# Refining a minibinder against a lysozyme

The target is a lysozyme from Enterobacteriaceae. Its site is an exposed loop, flanked by helices and a strand, where a 92-residue minibinder docks. None of these binders has been made or assayed, so every structure and outcome is a computed prediction.

Target sequence: MFHHRLRISSDGIALIKKFHGLSLEKYCDESGLWVIGYGHVITPSDNFSKLITPLHAEYLLYQDLRECEDNLSEIVDFRLTQNQHDALISLLFSSGRSRLAQTGIIREIKRGRYADAMQIWQNETAINGTSVASLTALRQAECALFFTGLAIEA

Starting binder sequence: LEEDIYIYLHPELREENYLRVTPSGELAIRRFPDIEEKYIAFIEDLSSGEWTVEVERKDGKLRVIIEGEKYRMTFEQDGKEFVLIKSERLPQ

Predicted complex (target, then binder):
């Protein structure tokens, strides 16, 4: 049985918190999704009609990140550094498993085509077909984490 | 009875950046994408721990005192707005 080798680091968690913000009450974001906490996606029928606590917001985030780590282990079959793991978890958290599996990012990384992978990654700025301007800076930060030290700019 | 009290953390992006105090003394926090610099450490304090909220009336104006683990801020009613009148760093 294969165990998870990496967990998202505290720096990776801080990156996610910075770019997703915090809300102790549910709201509808710019992509039309209902969210609460640090960008936890909910449905309107969920029991988030009351305020949550900061501890509850962190609990929801950690649950989501554990699911992302499980999903990433099914998509990626090669070794990742801590920074690379954190970056991919952040991408997966906002884009979802299905979108990450469909995009060419993982394929281009496996082929060593890092410039192509970065270009695709930096352009992942839509959620459910809706452009989300706030994702641009996040994708740039994720790419900096993932590609630092790889031979793309020689 | 009493209405919600909103304390806005950004002059322009108000709908995304506020503290909301309910009549029962609960505190909702929303911050995205930015808040004014003077609030950053305070909101981080509230977001990582426990807080207390007091509402009092002084000289006919409402005051809201919000205390985290490291900082306390006092906001006073000025018309329809609540403005910061005191910011304190609590002893450790």
């Amino acid at each position: 049985m294969f165990h998870h080798r990496l967990r998202i680091s505290s720096d990776g968690i801080a990156l996610i918190k910075k770019f997703h913000g915090l809300s102790l009450e549910k709201y509808c974001d710019e992509s039309g999704l209902w969210v609460i906490g640090y960008g936890h996606v909910i449905t309107p029928s969920d029991n988030f009609s009351k305020l949550i606590t900061p501890l509850h917001a962190e609990y929801l985030l950690y649950q989501d990140l554990r699911e992302c780590e499980d999903n990433l282990s099914e998509i990626v079959d090669f070794r990742l550094t801590q920074n690379q793991h954190d970056a991919l978890i952040s991408l997966l958290f906002s884009s979802g498993r299905s979108r990450l599996a469909q995009t060419g990012i993982i394929r281009e990384i496996k082929r060593g085509r890092y410039a192509d992978a970065m270009q695709i990654w930096q352009n992942e700025t839509a959620i459910n077909g809706t452009s989300v301007a706030s994702l641009t800076a996040l994708r740039q930060a994720e790419c900096a984490l993932f590609f630092t030290g790889l031979a793309i700019e020689a | 009875l009493e209405e919600d009290i909103y304390i806005y953390l950004h002059p322009e992006l108000r709908e995304e950046n506020y503290l909301r105090v309910t009549p029962s003394g609960e505190l909702a926090i929303r911050r995205f994408p930015d808040i004014e610099e003077k609030y950053i450490a305070f909101i981080e304090d509230l977001s990582s721990g426990e807080w207390t909220v007091e509402v009092e009336r002084k000289d006919g104006k409402l005051r809201v005192i919000i205390e985290g683990e490291k900082y306390r801020m006092t906001f006073e009613q000025d018309g329809k707005e609540f403005v910061l009148i005191k910011s304190e760093r609590l002893p450790q």

The binder's third strand runs along the loop, with Ile29 and Arg31 forming backbone hydrogen bonds to target Leu24 and Leu22, respectively. From the second strand, binder Tyr18 and Arg20 engage target Glu25. Each candidate adds several mutations to the working design, the best so far, so its outcome belongs to the whole set.

## The pairing strand and its flanks

If p.Arg31Lys, p.Trp51Phe and p.Lys86Glu are made, binding is predicted to improve. Binder Lys31 keeps the backbone bond to target Leu22 and now also rests against it. In a binder loop, the smaller Phe51 retains target Pro54 but gives up Leu24. Binder Glu26 loosens from target Leu51, and binder position 86 makes no lasting contact either way. The new packing may help, and this candidate becomes the working design.

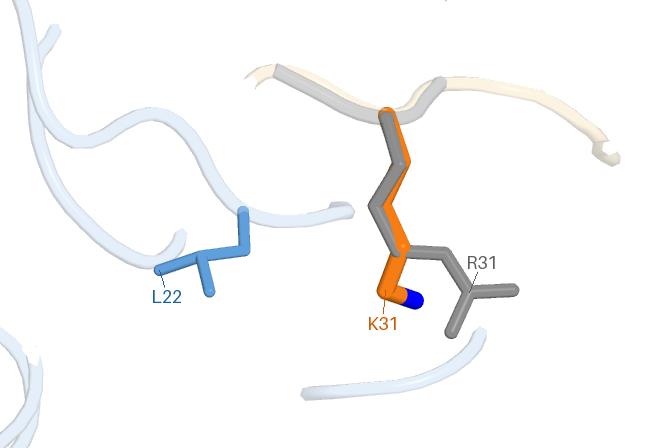
Binder p.Arg31Lys beside target Leu22, with the old side chain gray, the new one orange and target residues blue. These views use one predicted model apiece and draw its polar contacts as dashes; only those that persist from model to model count as bonds in the text.

For p.Tyr18Arg, p.Glu26Ala, p.Arg30Glu and p.Phe51Leu, the predicted call is greatly reduced binding. No reliable placement emerges, so only the old contacts offer clues. Binder Tyr18 hydrogen-bonds to target Glu25, and binder Arg30 lies against target Ser23 and Tyr27. A shorter, oppositely charged glutamate may cover that patch poorly.

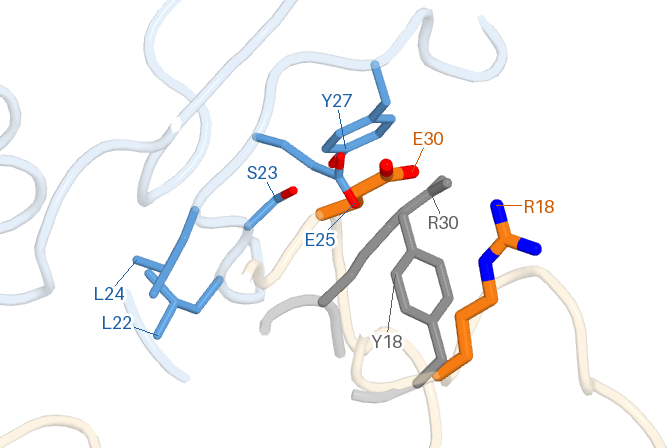
Binder p.Arg30Glu and p.Tyr18Arg, overlaid on the earlier pose, near target Ser23, Glu25 and Tyr27.

The p.Thr22Tyr, p.Ile29Pro and p.Ser47Trp candidate is one to drop, with far worse predicted binding and no dependable complex. Proline has no amide hydrogen and fits strands badly, so it could break the pairing of binder position 29 with target Leu24. The other mutations put large rings where the binder only grazes the target.

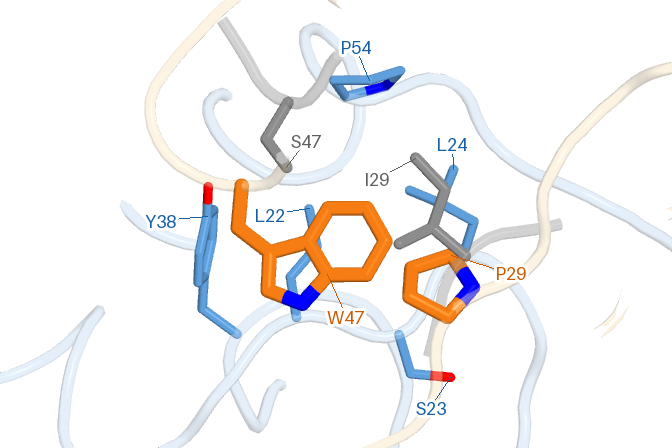
Binder p.Ile29Pro and p.Ser47Trp with target Leu22, Leu24, Tyr38 and Pro54.

With p.Ala28Leu, p.Ile29Met and p.Phe51Ile, the binder is modelled to associate far less readily than the working design. Its position is uncertain. Binder Ala28 sits against target Leu51, where leucine may be too bulky, and flexible methionine may fit target Leu24 less neatly than isoleucine does.

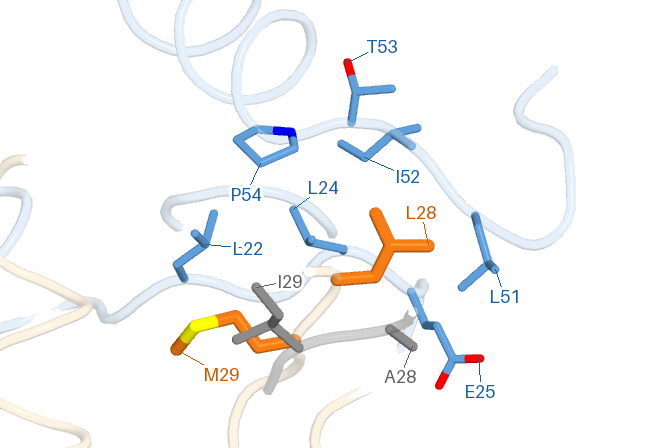
Binder p.Ile29Met and p.Ala28Leu near target Leu24, Leu51 and Pro54.

## The salt bridge and the binder's loops

If p.Arg20Gln, p.Glu26Asp, p.Leu27Ala and p.Phe51Trp are made, binding is expected to be much poorer. The complex cannot be modelled reliably, but neutral glutamine could not preserve binder Arg20's salt bridge to target Glu25. Tryptophan at binder position 51 seems a less likely cause, since the starting design accommodates it.

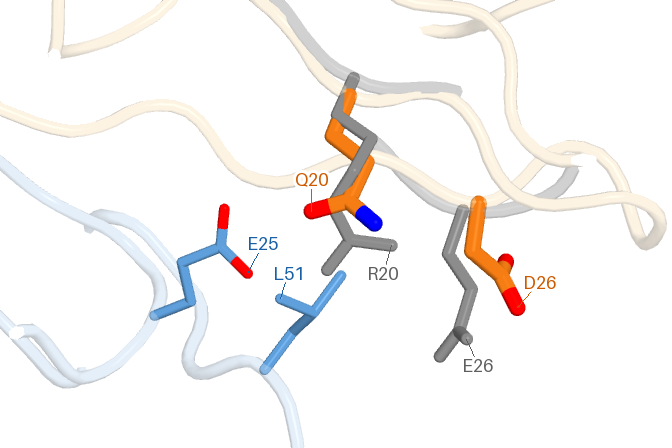
Binder p.Arg20Gln and p.Glu26Asp, overlaid on the earlier pose, with target Glu25 and Leu51.

For p.Leu27Ile, p.Phe32Met and p.Phe51Lys, the prediction is a large loss of binding. In the working design, binder Phe32 touches target Phe19, His20, Gly21 and Ser134, while binder Phe51 leans on target Pro54. Both rings go, and charged lysine may be a poor partner for the nonpolar proline. Without a trustworthy structure, the cause stays open.

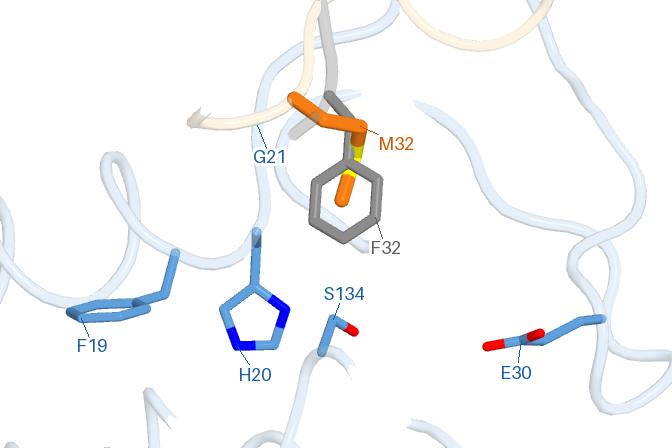
Binder p.Phe32Met among target Phe19, His20, Gly21 and Ser134.

The p.Tyr18Phe, p.Glu26Ser, p.Leu27Phe and p.Arg30Lys candidate is set aside, as it is predicted to bind far worse and finds no convincing fit. Even conservative swaps remove useful chemistry. Phenylalanine lacks the hydroxyl that binder Tyr18 offers target Glu25, and lysine lacks arginine's flat guanidinium group, which may suit target Tyr27.

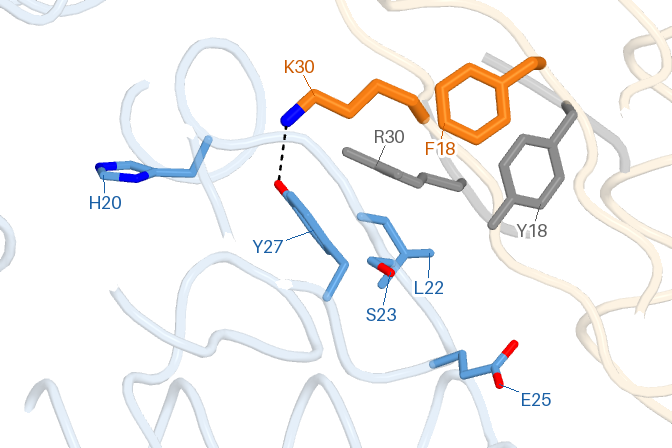
Binder p.Arg30Lys and p.Tyr18Phe beside target Ser23, Glu25 and Tyr27.

With p.Phe32Ser, p.Ser47Ala, p.Lys80Glu and p.Arg89Lys, the binder is computed to associate more readily than the working design. Binder Ser32 holds none of the ring's contacts, but neighboring Pro33 now meets target Phe19, perhaps because the loop settles differently. Binder Ala47 still only brushes the target, though alanine may steady its helix, and positions 80 and 89 have no persistent contacts. The Phe32 ring appears dispensable, and all four mutations carry forward.

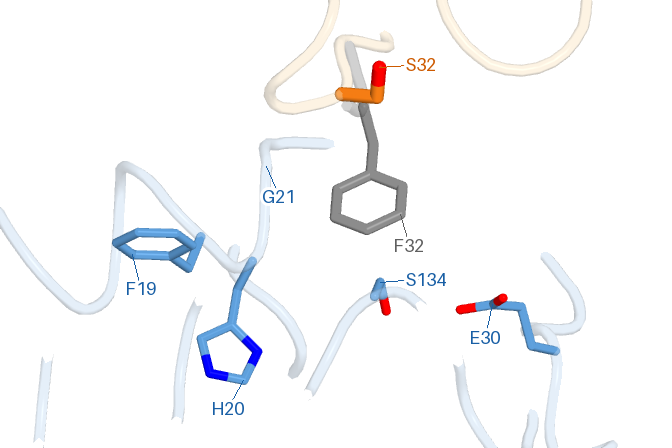
Binder p.Phe32Ser with target Phe19, His20, Gly21 and Ser134.

## Side chains along the target loop

If p.Ala28Pro, p.Ile29Met and p.Lys31Tyr are made, predicted binding is much poorer. Both backbone bonds survive, while binder Pro28 adds contact with target Glu25 and binder Tyr31 with target Gly21. However, binder Phe51 leaves target Pro54. These contacts do not explain so large a decline, although proline may strain the strand.

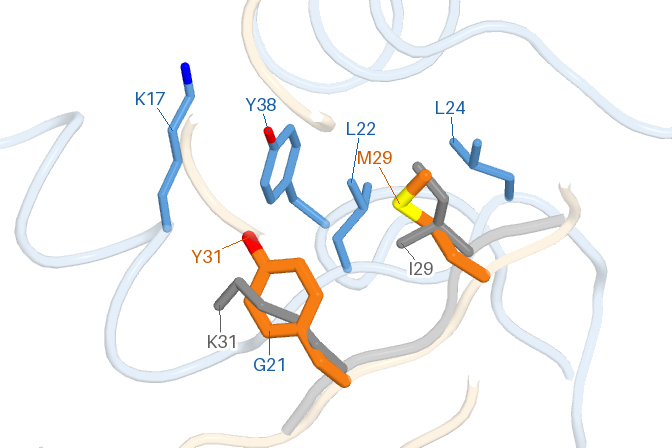
Binder p.Lys31Tyr and p.Ile29Met along target Gly21, Leu22 and Leu24.

For p.Arg20Asn, p.Ala28Lys and p.Arg30Met, the computed verdict is sharply reduced binding, with no settled placement. Asparagine cannot supply the charge that pairs with target Glu25, lysine may crowd target Leu51, and methionine may not reproduce arginine's fit against target Ser23 and Tyr27.

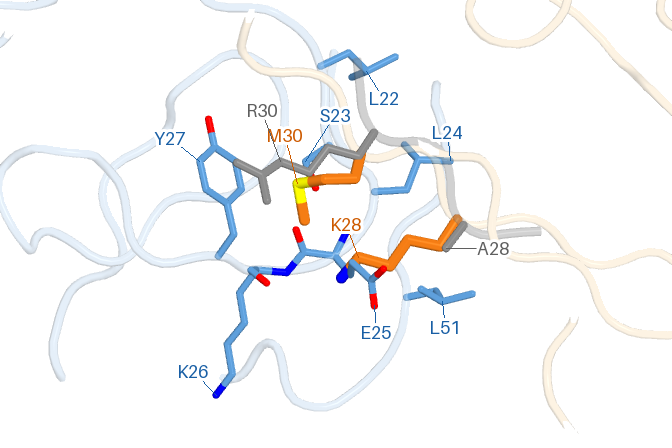
Binder p.Ala28Lys and p.Arg30Met, overlaid on the earlier pose, near target Ser23, Tyr27 and Leu51.

The p.Leu1Gln, p.Leu13Asn, p.Lys31Leu and p.Ala47Ile candidate is discarded, with far weaker binding predicted. Binder Leu31 keeps the backbone bond to target Leu22 but loses the packing, while binder Ile47 now presses against that residue. Binder Arg30 lets go of target Ser23, and binder positions 1 and 13 remain unengaged. The bulk of Ile47 might displace the strand, but the contacts give no clear explanation.

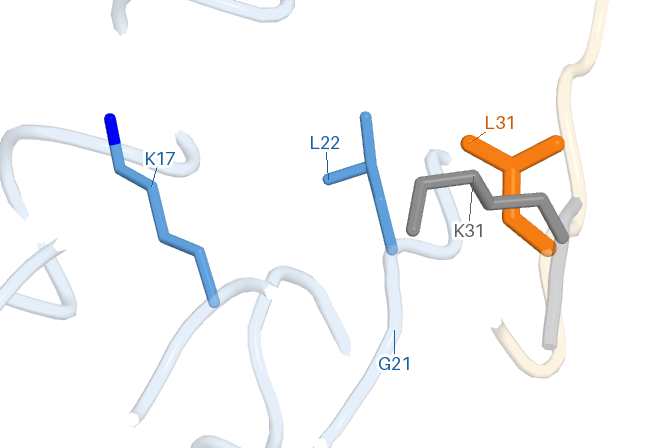
Binder p.Lys31Leu near target Lys17, Gly21 and Leu22.

With p.Arg20Asn, p.Arg30Lys and p.Ala47Glu, the binder is expected to associate far less readily, and its docking is unresolved. The arginines serving target Glu25 and Tyr27 are again replaced together. Binder Glu47 may also bring an unwelcome charge toward the largely nonpolar target Leu22, Tyr38 and Pro54.

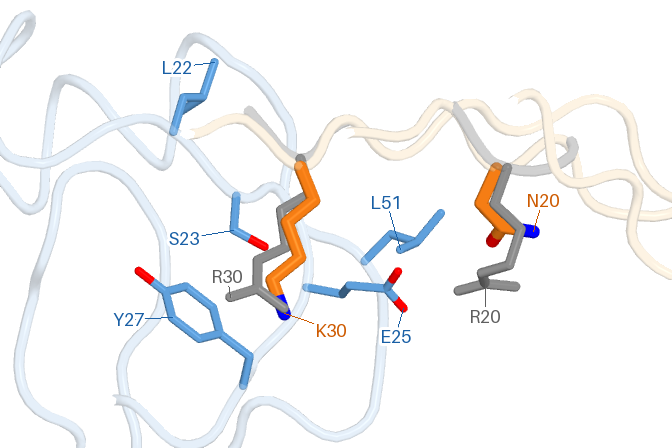
Binder p.Arg30Lys and p.Arg20Asn, overlaid on the earlier pose, with target Ser23, Glu25 and Tyr27.

## The third strand and the binder's helix

If p.Leu27Trp, p.Ile29Val and p.Lys31Tyr are made, binding is predicted to fall steeply. No credible complex is available to inspect. Valine suits a strand but offers target Leu24 one carbon fewer, and tryptophan may not fit where binder Leu27 skims target Leu24 and Leu51.

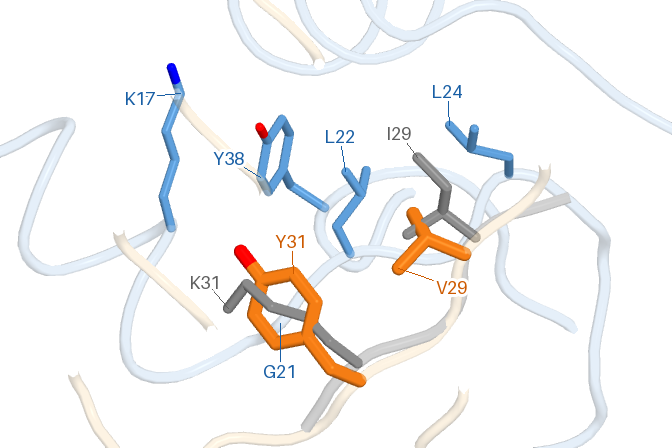
Binder p.Lys31Tyr and p.Ile29Val beside target Gly21, Leu22 and Leu24.

For p.Leu13Ser, p.Tyr18Lys, p.Ile29Leu and p.Arg30His, the predicted call is much weaker binding, with an uncertain bound arrangement. The partners of target Glu25, Leu24 and Tyr27 all change at once. Leucine branches farther from the backbone than isoleucine, and histidine is shorter than arginine, so either could spoil the fit.

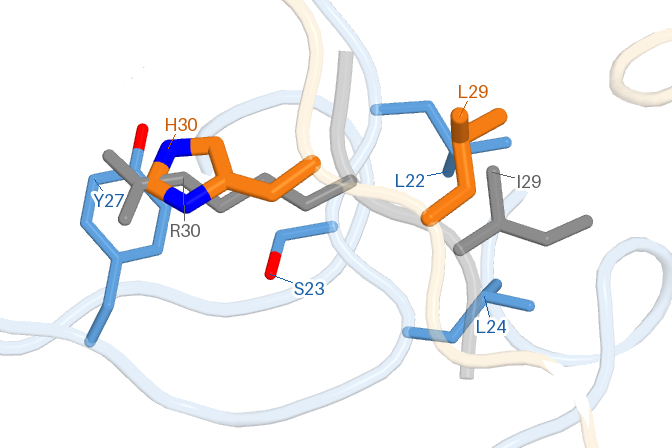
Binder p.Ile29Leu and p.Arg30His with target Ser23, Leu24 and Tyr27.

With p.Tyr18Lys, p.Ile29Met and p.Leu46Met, the binder is modelled to associate far less readily and cannot be placed reliably. Binder Leu46 only just reaches target Pro54, which makes the strand mutations likelier causes. Lysine's charge complements target Glu25, but its flexible chain may not replace tyrosine's well-positioned hydroxyl. Methionine also gives up the branched shape that meets target Leu24.

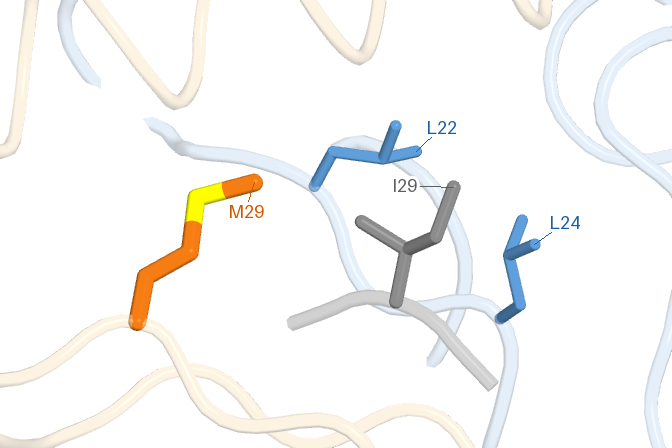
Binder p.Ile29Met, overlaid on the earlier pose, near target Leu22 and Leu24.

The p.Lys31Gln, p.Ile40Leu and p.Glu54Lys candidate is a keeper, predicted to bind better than the working design. Binder Gln31 preserves the backbone bond to target Leu22 without lysine's packing. Neither binder position 40, in the helix, nor 54, in the fourth strand, makes a lasting target contact before or after. Binder Arg30 and Phe51 lose touch with target Ser23 and Pro54, respectively. The contacts do not account for the gain, which may arise within the binder's own fold.

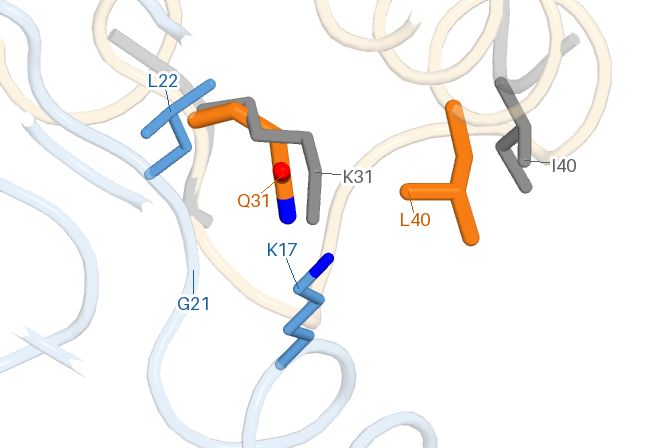
Binder p.Lys31Gln and p.Ile40Leu, shown with target Lys17, Gly21 and Leu22.

## The whole interface

This last candidate is the best overall, with far better predicted binding than the start. Relative to that start, it carries p.Arg31Gln, p.Phe32Ser, p.Ile40Leu, p.Ser47Ala, p.Trp51Phe, p.Glu54Lys, p.Lys80Glu, p.Lys86Glu and p.Arg89Lys.

Final binder sequence: LEEDIYIYLHPELREENYLRVTPSGELAIRQSPDIEEKYLAFIEDLASGEFTVKVERKDGKLRVIIEGEKYRMTFEQDGEEFVLIESEKLPQ

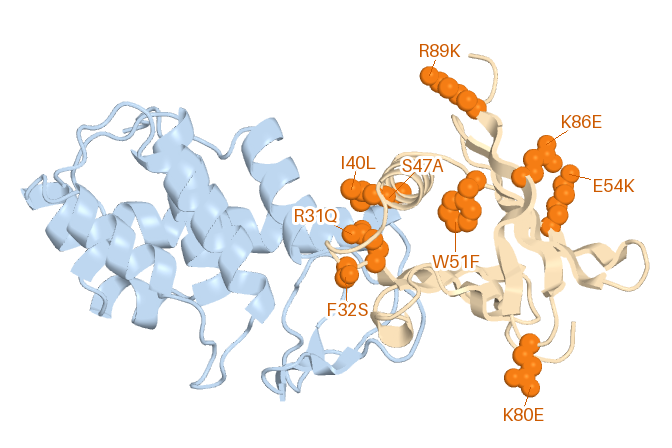
The final complex, with the target pale blue, the binder pale orange and side chains that differ from the start as orange spheres.

The predictions favor a binder strand that pairs with the backbone of target Leu22 and Leu24. Along it, the binder's small Ala28, branched Ile29 and long Arg30 meet target Leu51, Leu24 and Tyr27, respectively. Target Glu25 takes a hydrogen bond from binder Tyr18 and a salt bridge from binder Arg20. At the edges, binder Glu26 rests on target Leu51 and binder Pro33 on target Phe19.

Elsewhere on the binder, the favored designs have a long polar side chain at position 31, a small one at 47 and an aromatic one at 51, although that ring's target contact does not persist. Position 32 can be as small as serine.

The predictions argue against proline in the pairing strand, extra bulk at binder positions 28 and 47, leucine or tyrosine at 31, and replacing binder Tyr18, Arg20, Ile29 or Arg30. Changes to binder Glu26 and Leu27 likewise appear only in much poorer candidates. Because no mutation is tried alone, each preference remains an inference from combinations.